Biochemist: The target is a bacterial PTS EIIA type-2 domain-containing protein, and the site spans helices, loops and a strand.

Its sequence is: MKFREIFKSLKVVLDIEASSKDDAIRKLVDYLPVEKTKKELLYNAIMKRESLGSTGIGDGIAVPHARSLIPKDMCIVIGRLKNPIDFNSLDGKPVKLLFLIVAPPHDTKNRYLITLGKIAELSREISRDKRIFEVETEEEFVNELEKLLDKKS

The starting minibinder, 69 residues long, is: MMTYDEVLELFVKFANEYERTGSIKSLAKLIKRAKKEGSKDTVKELILLFHLEYAPNKKVYNKFVKDFN

This is the structural model for those sequences.
Amino acid sequence: MKFREIFKSLKVVLDIEASSKDDAIRKLVDYLPVEKTKKELLYNAIMKRESLGSTGIGDGIAVPHARSLIPKDMCIVIGRLKNPIDFNSLDGKPVKLLFLIVAPPHDTKNRYLITLGKIAELSREISRDKRIFEVETEEEFVNELEKLLDKKS
Amino acid sequence: MMTYDEVLELFVKFANEYERTGSIKSLAKLIKRAKKEGSKDTVKELILLFHLEYAPNKKVYNKFVKDFN
């Protein structure tokens, strides 16, 4: 699956100020391309999943996510925090980069699970090359992310 | 040797079976195959993917990491 297929609905937000896991997730939910009145429902769905076990997968990365009938298709908001926050991550390290994902509960190509797998692979590449934490614009961020995901044509 | 795309397709098959049956046998088999092929990064990524989708507690996650390192 290529960058365009994974990030068909993508919003990138850099240098977000957040004081906690709850605050970070709520701020990222506000960027989802859904009706304002439904954002609280999505926030609650994501926090319910998070309560079962942290989505902080290590090396400063978390993947707060949920399945919901609200989005028409998978939506991704990537947030880079100004300062890392505690996320109860698997490696005990604070989180600076969040991939917030909402997707419909049914997907004929299992695009959602494949996307989670690609983000897990991506997190390994990011941990080896810290450039994505250092870029200054959303355009540079997206370009760097595309390079990491699209190895060749 | 499996490509990562092939690994993800097999994980999807596991996920569908797991949701119906609760069995982790096909995931365990997939991880063992990846380990035998020397794909240490793939093993780690499969364990992370299982945690992300099904949120096993940290104790279960740590046991998988230990058993398959």

What evidence do we have?

Structural biologist: Every structure and outcome here is a computed prediction, with no binding measured. Each design makes substitutions in the best binder so far, the template, and is compared with it.

Biochemist: Any binding penalty from Y to H at position 4 and H to M at position 51?

Structural biologist: Yes, a predicted penalty. Binder H4 hydrogen-bonds to target E121 instead of the G117 backbone, and M51 loses the hydrogen bond to target S54's backbone. Either loss could matter.

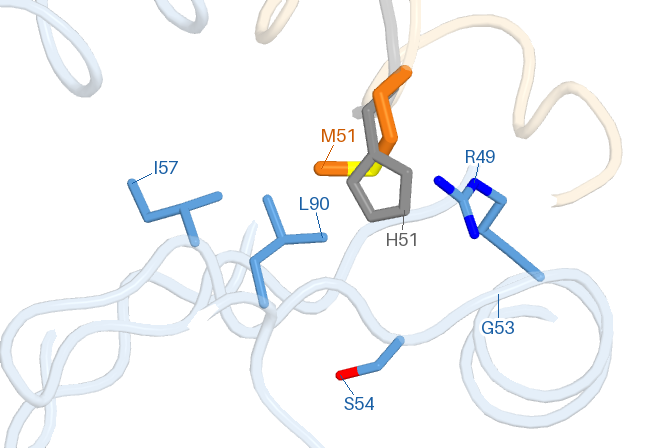
H to M at position 51, old side chain gray and new orange, with target R49, S54 and L90 in blue. Throughout, dashed lines are the polar contacts of just the one model drawn; the text follows the consensus of the predictions, so the two can differ.

Biochemist: Rate E to Q at position 53 and P to A at position 56: positive, negative or null for affinity?

Structural biologist: Strongly positive in the prediction, so this becomes the template. Binder Q53 gives up a salt bridge with target R67 but stays against L113. The alanine grazes target L52, where proline had no steady contact. These contacts don't explain so large a gain.

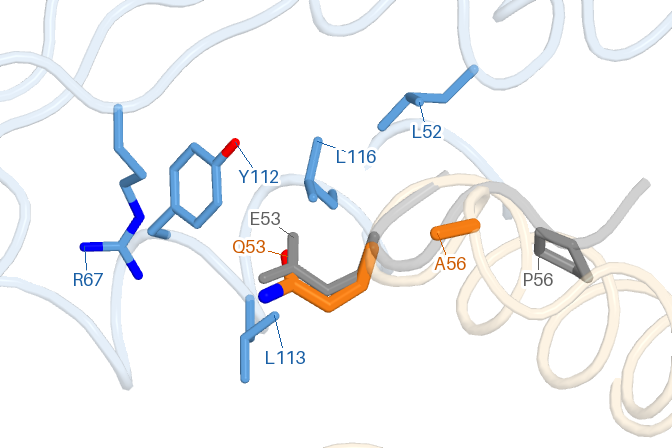
E to Q at position 53 and P to A at position 56, with target L52, R67 and L113.

Biochemist: Weaker or stronger with D to T at position 5, L to M at position 8 and E to R at position 45?

Structural biologist: Weaker, as modelled. The threonine loses a salt bridge with target K118, methionine shifts from target G117 and K118 toward L113, and arginine pairs with target E121 instead of R124.

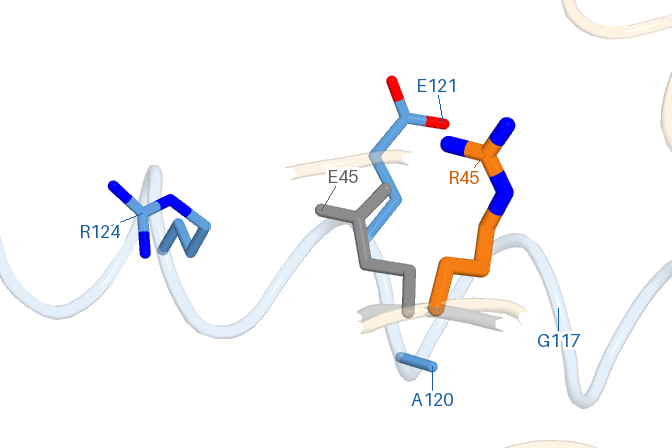
E to R at position 45, with target E121 and R124.

Biochemist: Is binding preserved, improved or reduced following L to E at position 8, V to W at position 12 and A to V at position 55?

Structural biologist: Predicted binding is sharply reduced, with no reliable placement of the binder. The template's L8 and V12 both rest on target I114, a hydrophobic spot that may tolerate charge or bulk poorly.

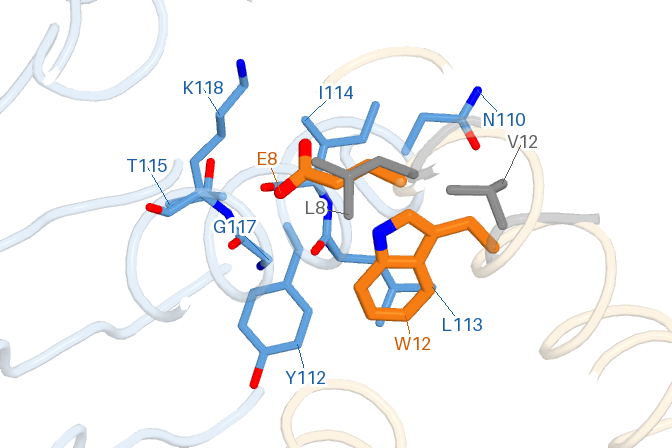
L to E at position 8 and V to W at position 12, overlaid on the template's pose near target L113 and I114.

Biochemist: Would Y to K at position 4 and A to S at position 55 hurt the binder's grip?

Structural biologist: Yes, the predicted grip is much weaker. Lysine reaches target E121 but loses tyrosine's packing and hydrogen bond at G117. Serine trades contact with target L52 for a hydrogen bond to R49.

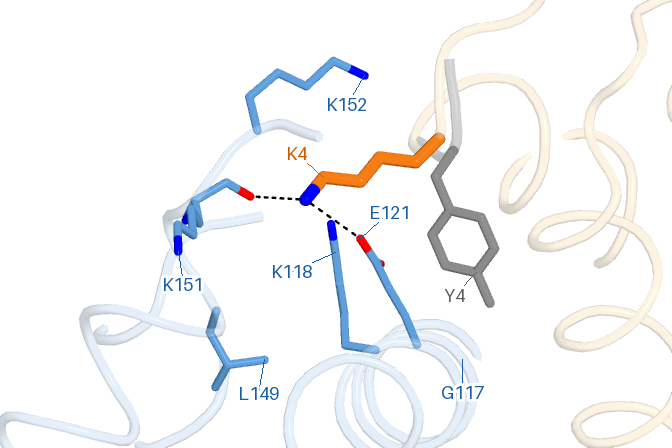
Y to K at position 4, with target G117, K118 and E121.

Biochemist: D to N at position 41 and H to S at position 51: good or bad for binding?

Structural biologist: Bad; computed binding drops steeply. Neutral asparagine loses the salt bridges to target R124 and R128. Serine, seemingly too short to replace histidine against target G53, S54 and L90, only brushes R49.

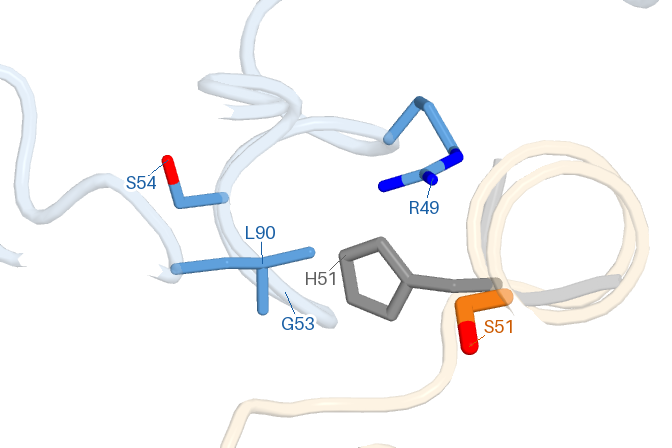
H to S at position 51, with target R49, G53, S54 and L90.

Biochemist: Any penalty from L to A at position 8 and E to S at position 45?

Structural biologist: Yes, a modelled penalty. Serine hydrogen-bonds to target E121 and R124, but alanine retains only target I114, and binder Y4 leaves target G117. Thinner packing along that helix may be the cost.

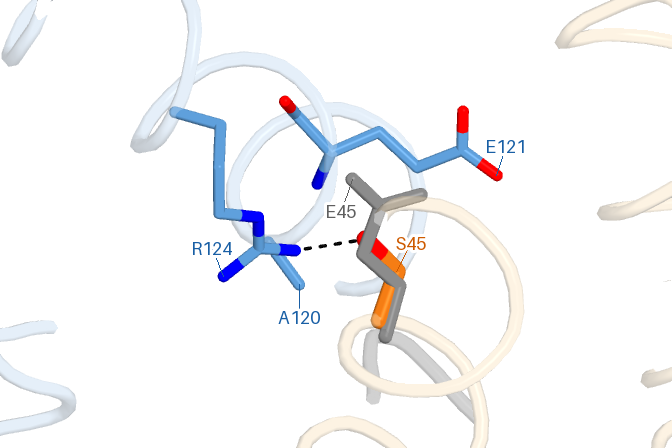
E to S at position 45, with target A120, E121 and R124.

Biochemist: How do you rate Y to Q at position 4 and L to V at position 8 for affinity?

Structural biologist: Strongly negative, by prediction. Neither smaller side chain covers target G117, and binder D5 loses its salt bridge with target K118. Glycine leaves backbone exposed, which the original pair probably covers better.

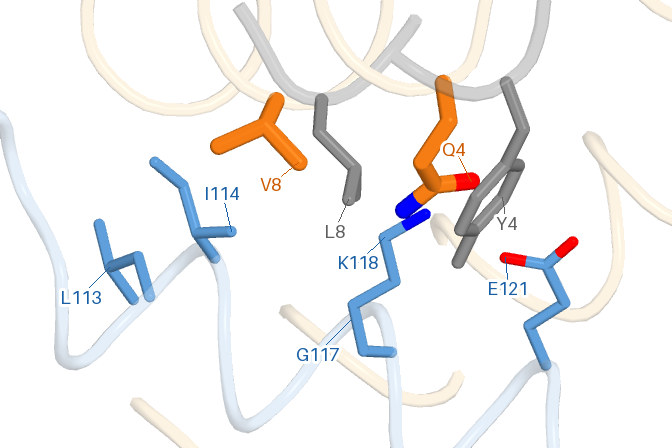
Y to Q at position 4 and L to V at position 8, with target I114, G117 and K118.

Biochemist: Weaker or stronger with F to V at position 11 and E to R at position 45?

Structural biologist: Much weaker, as computed. Valine scarcely reaches target L113, where phenylalanine packed. Arginine puts a positive charge beside target R124, glutamate's former partner, so repulsion may contribute.

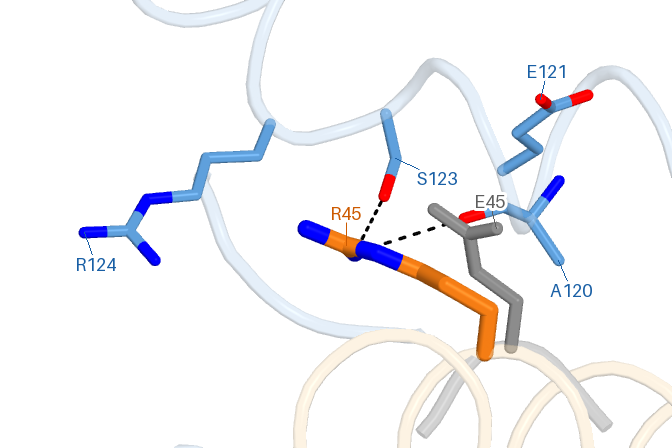
E to R at position 45, with target A120, E121 and R124.

Biochemist: How does binding fare following Y to N at position 4, E to V at position 19 and E to K at position 45?

Structural biologist: It is predicted to fall greatly. Asparagine loses the hold on target G117, and lysine cannot pair with target R124. Binder position 19 has no stable contact before or after.

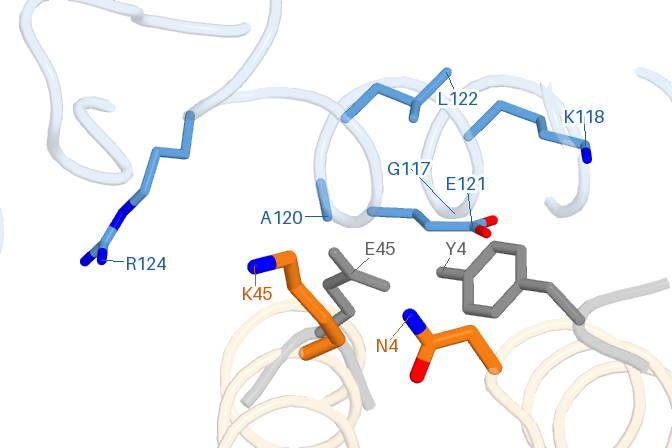
Y to N at position 4 and E to K at position 45, with target G117, E121 and R124.

Biochemist: Would D to W at position 5, E to L at position 9 and L to N at position 52 hurt the grip?

Structural biologist: Yes, severely in the prediction, which finds no convincing bound arrangement. The template's L52 nestles among target T55, I57, V63 and H65, a largely nonpolar pocket that probably suits asparagine poorly. Tryptophan also removes the charge that paired with target K118.

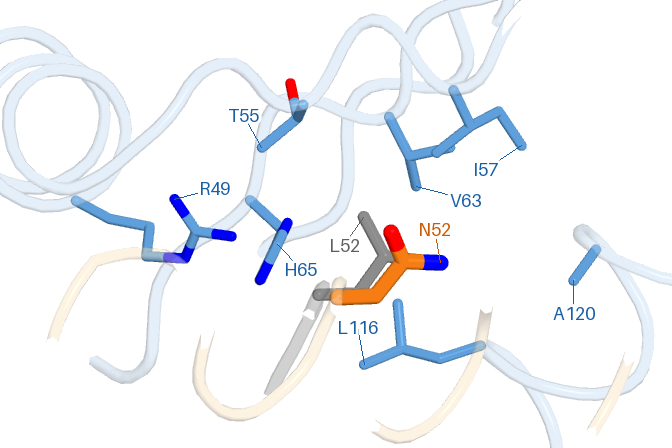
L to N at position 52, overlaid on the template's pose near target I57, V63 and H65.

Biochemist: L to P at position 52 and A to S at position 55: good or bad?

Structural biologist: Bad; expected binding plunges, and the binder's placement is uncertain. Proline removes the leucine that fills the pocket and may distort the binder's third helix, whose backbone hydrogen-bonds to target R49 and H65.

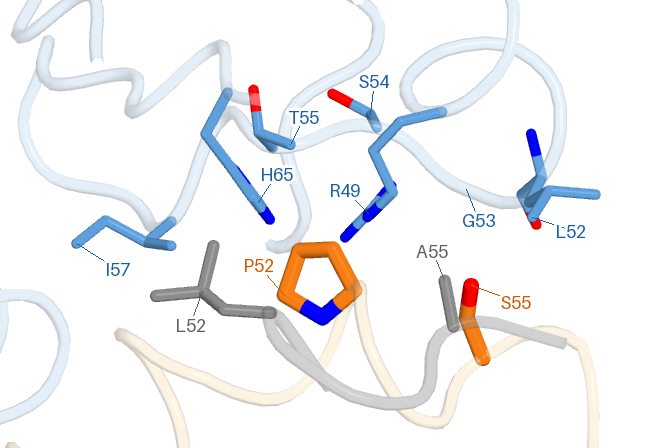
L to P at position 52 and A to S at position 55, overlaid on the template's pose near target R49 and H65.

Biochemist: Any penalty from E to A at position 9 and A to S at position 55?

Structural biologist: Yes, a large predicted one, which the contacts don't explain. Binder position 9 loses only a glancing touch on target I114, while serine keeps target L52 and adds a hydrogen bond to R49.

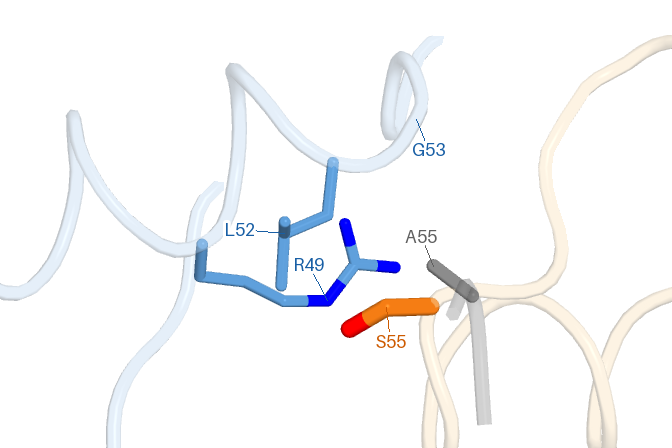
A to S at position 55, with target R49, L52 and G53.

Biochemist: Rate E to D at position 19, D to K at position 41 and L to E at position 52.

Structural biologist: Strongly negative for predicted affinity, with no dependable pose. In the template's arrangement, lysine would face target R124 and R128, and glutamate would bury a charge by target I57 and V63. Both look unfavorable.

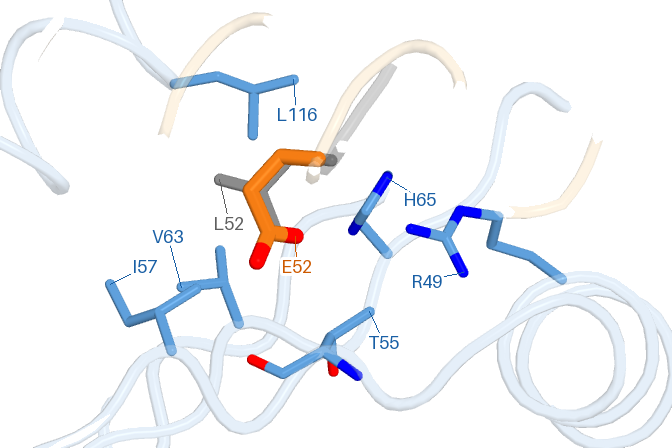
L to E at position 52, overlaid on the template's pose near target I57, V63 and H65.

Biochemist: Weaker or stronger with L to F at position 8, E to K at position 19 and L to N at position 52?

Structural biologist: Far weaker, as modelled, and again without a trustworthy pose. Every design replacing binder L52 shares that result, suggesting the pocket needs its leucine, though none changes it alone.

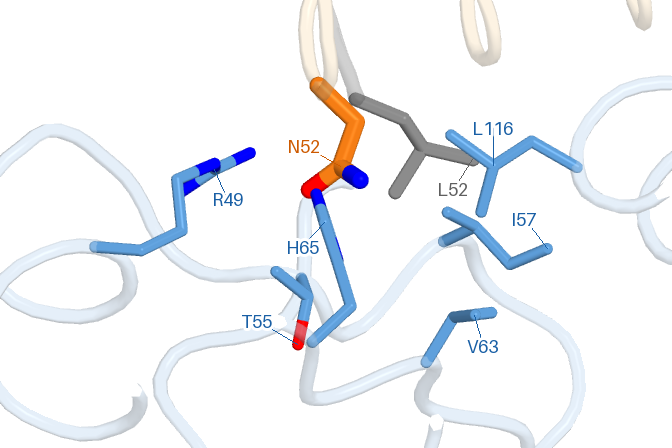
L to N at position 52, overlaid on the template's pose near target T55, I57 and V63.

Biochemist: Is binding preserved, improved or reduced following K to I at position 44 and Y to F at position 61?

Structural biologist: Improved, by prediction, making this the template. Lysine only skimmed target D59, whereas isoleucine lies against target R124, and binder E45 now packs on that arginine instead of forming a salt bridge. Phenylalanine keeps tyrosine's contact with target L90. The added packing may help, but neither substitution is isolated.

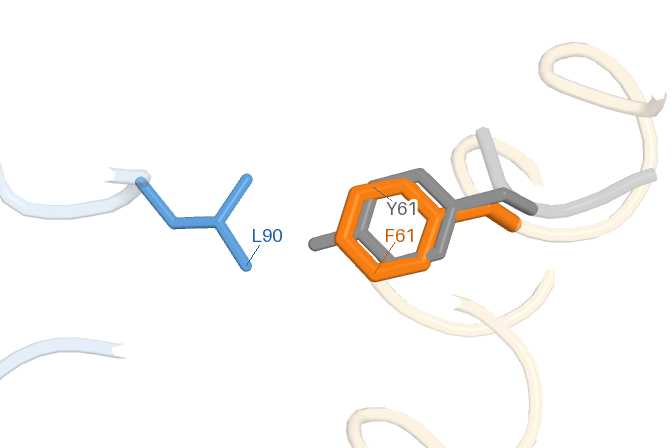
Y to F at position 61, with target L90.

Biochemist: Would I to A at position 44, E to T at position 45 and L to F at position 48 hurt the grip?

Structural biologist: Yes, it is expected to weaken greatly. Alanine and threonine give up most packing against target R124, though threonine hydrogen-bonds to it. Phenylalanine meets target L90 and A120 rather than I57, and binder Y4 stops packing against target G117.

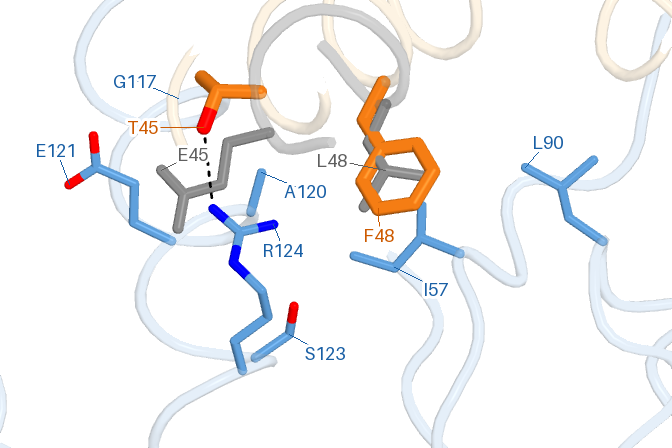
E to T at position 45 and L to F at position 48, with target I57, L90, A120 and R124.

Biochemist: G to A at position 38, E to Y at position 45 and A to S at position 55: good or bad?

Structural biologist: Good; predicted affinity rises, and this becomes the template. Binder A38 has no steady contact. Tyrosine keeps target E121 and R124 but leaves A120, and binder L48 joins it against the arginine, although binder D41 loses its salt bridge there. Serine exchanges target L52 for a hydrogen bond to R49, but it also appears in much poorer designs, so its contribution is unclear.

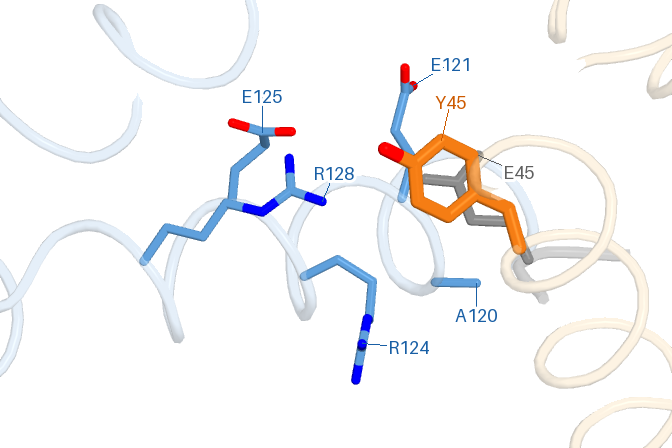
E to Y at position 45, with target E121, R124 and R128.

Biochemist: Which design is best overall?

Structural biologist: That one, with a confident modelled interface and predicted binding far better than the start's. It carries A38, I44, Y45, Q53, S55, A56 and F61.

Its sequence is: MMTYDEVLELFVKFANEYERTGSIKSLAKLIKRAKKEASKDTVIYLILLFHLQYSANKKVFNKFVKDFN

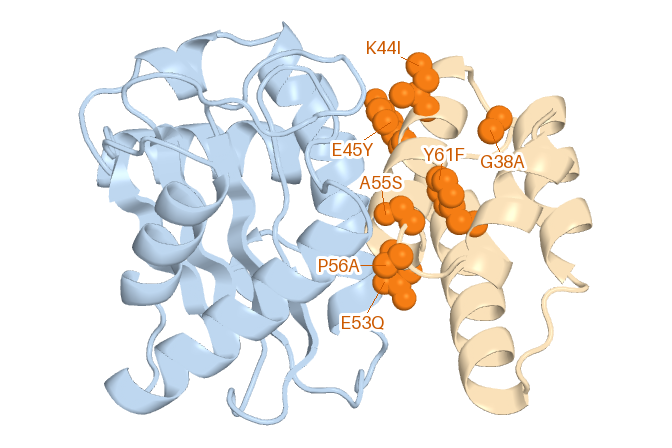
The final complex, target pale blue and binder pale orange, with side chains that differ from the start as orange spheres.

Biochemist: So what does this target want from a binder?

Structural biologist: The substitutions come in groups, so individual preferences are inferences. The predictions favor leucine at binder position 52, in the pocket of target T55, I57 and V63, beside a histidine at 51 that hydrogen-bonds to target S54. On the binder's first helix, they favor tyrosine at 4 and leucine at 8 covering target G117. Aspartates at 5 and 41 suit target K118 and R128, respectively.

Around target R124, they favor hydrophobic or aromatic packing from binder I44, Y45 and L48, and a salt bridge to that arginine appears dispensable. Neutral Q53 and small A56 on the binder are favored as a pair. They disfavor polar residues or proline at binder position 52, positive charge at 41 or 45, and smaller side chains at 4, 8 or 51.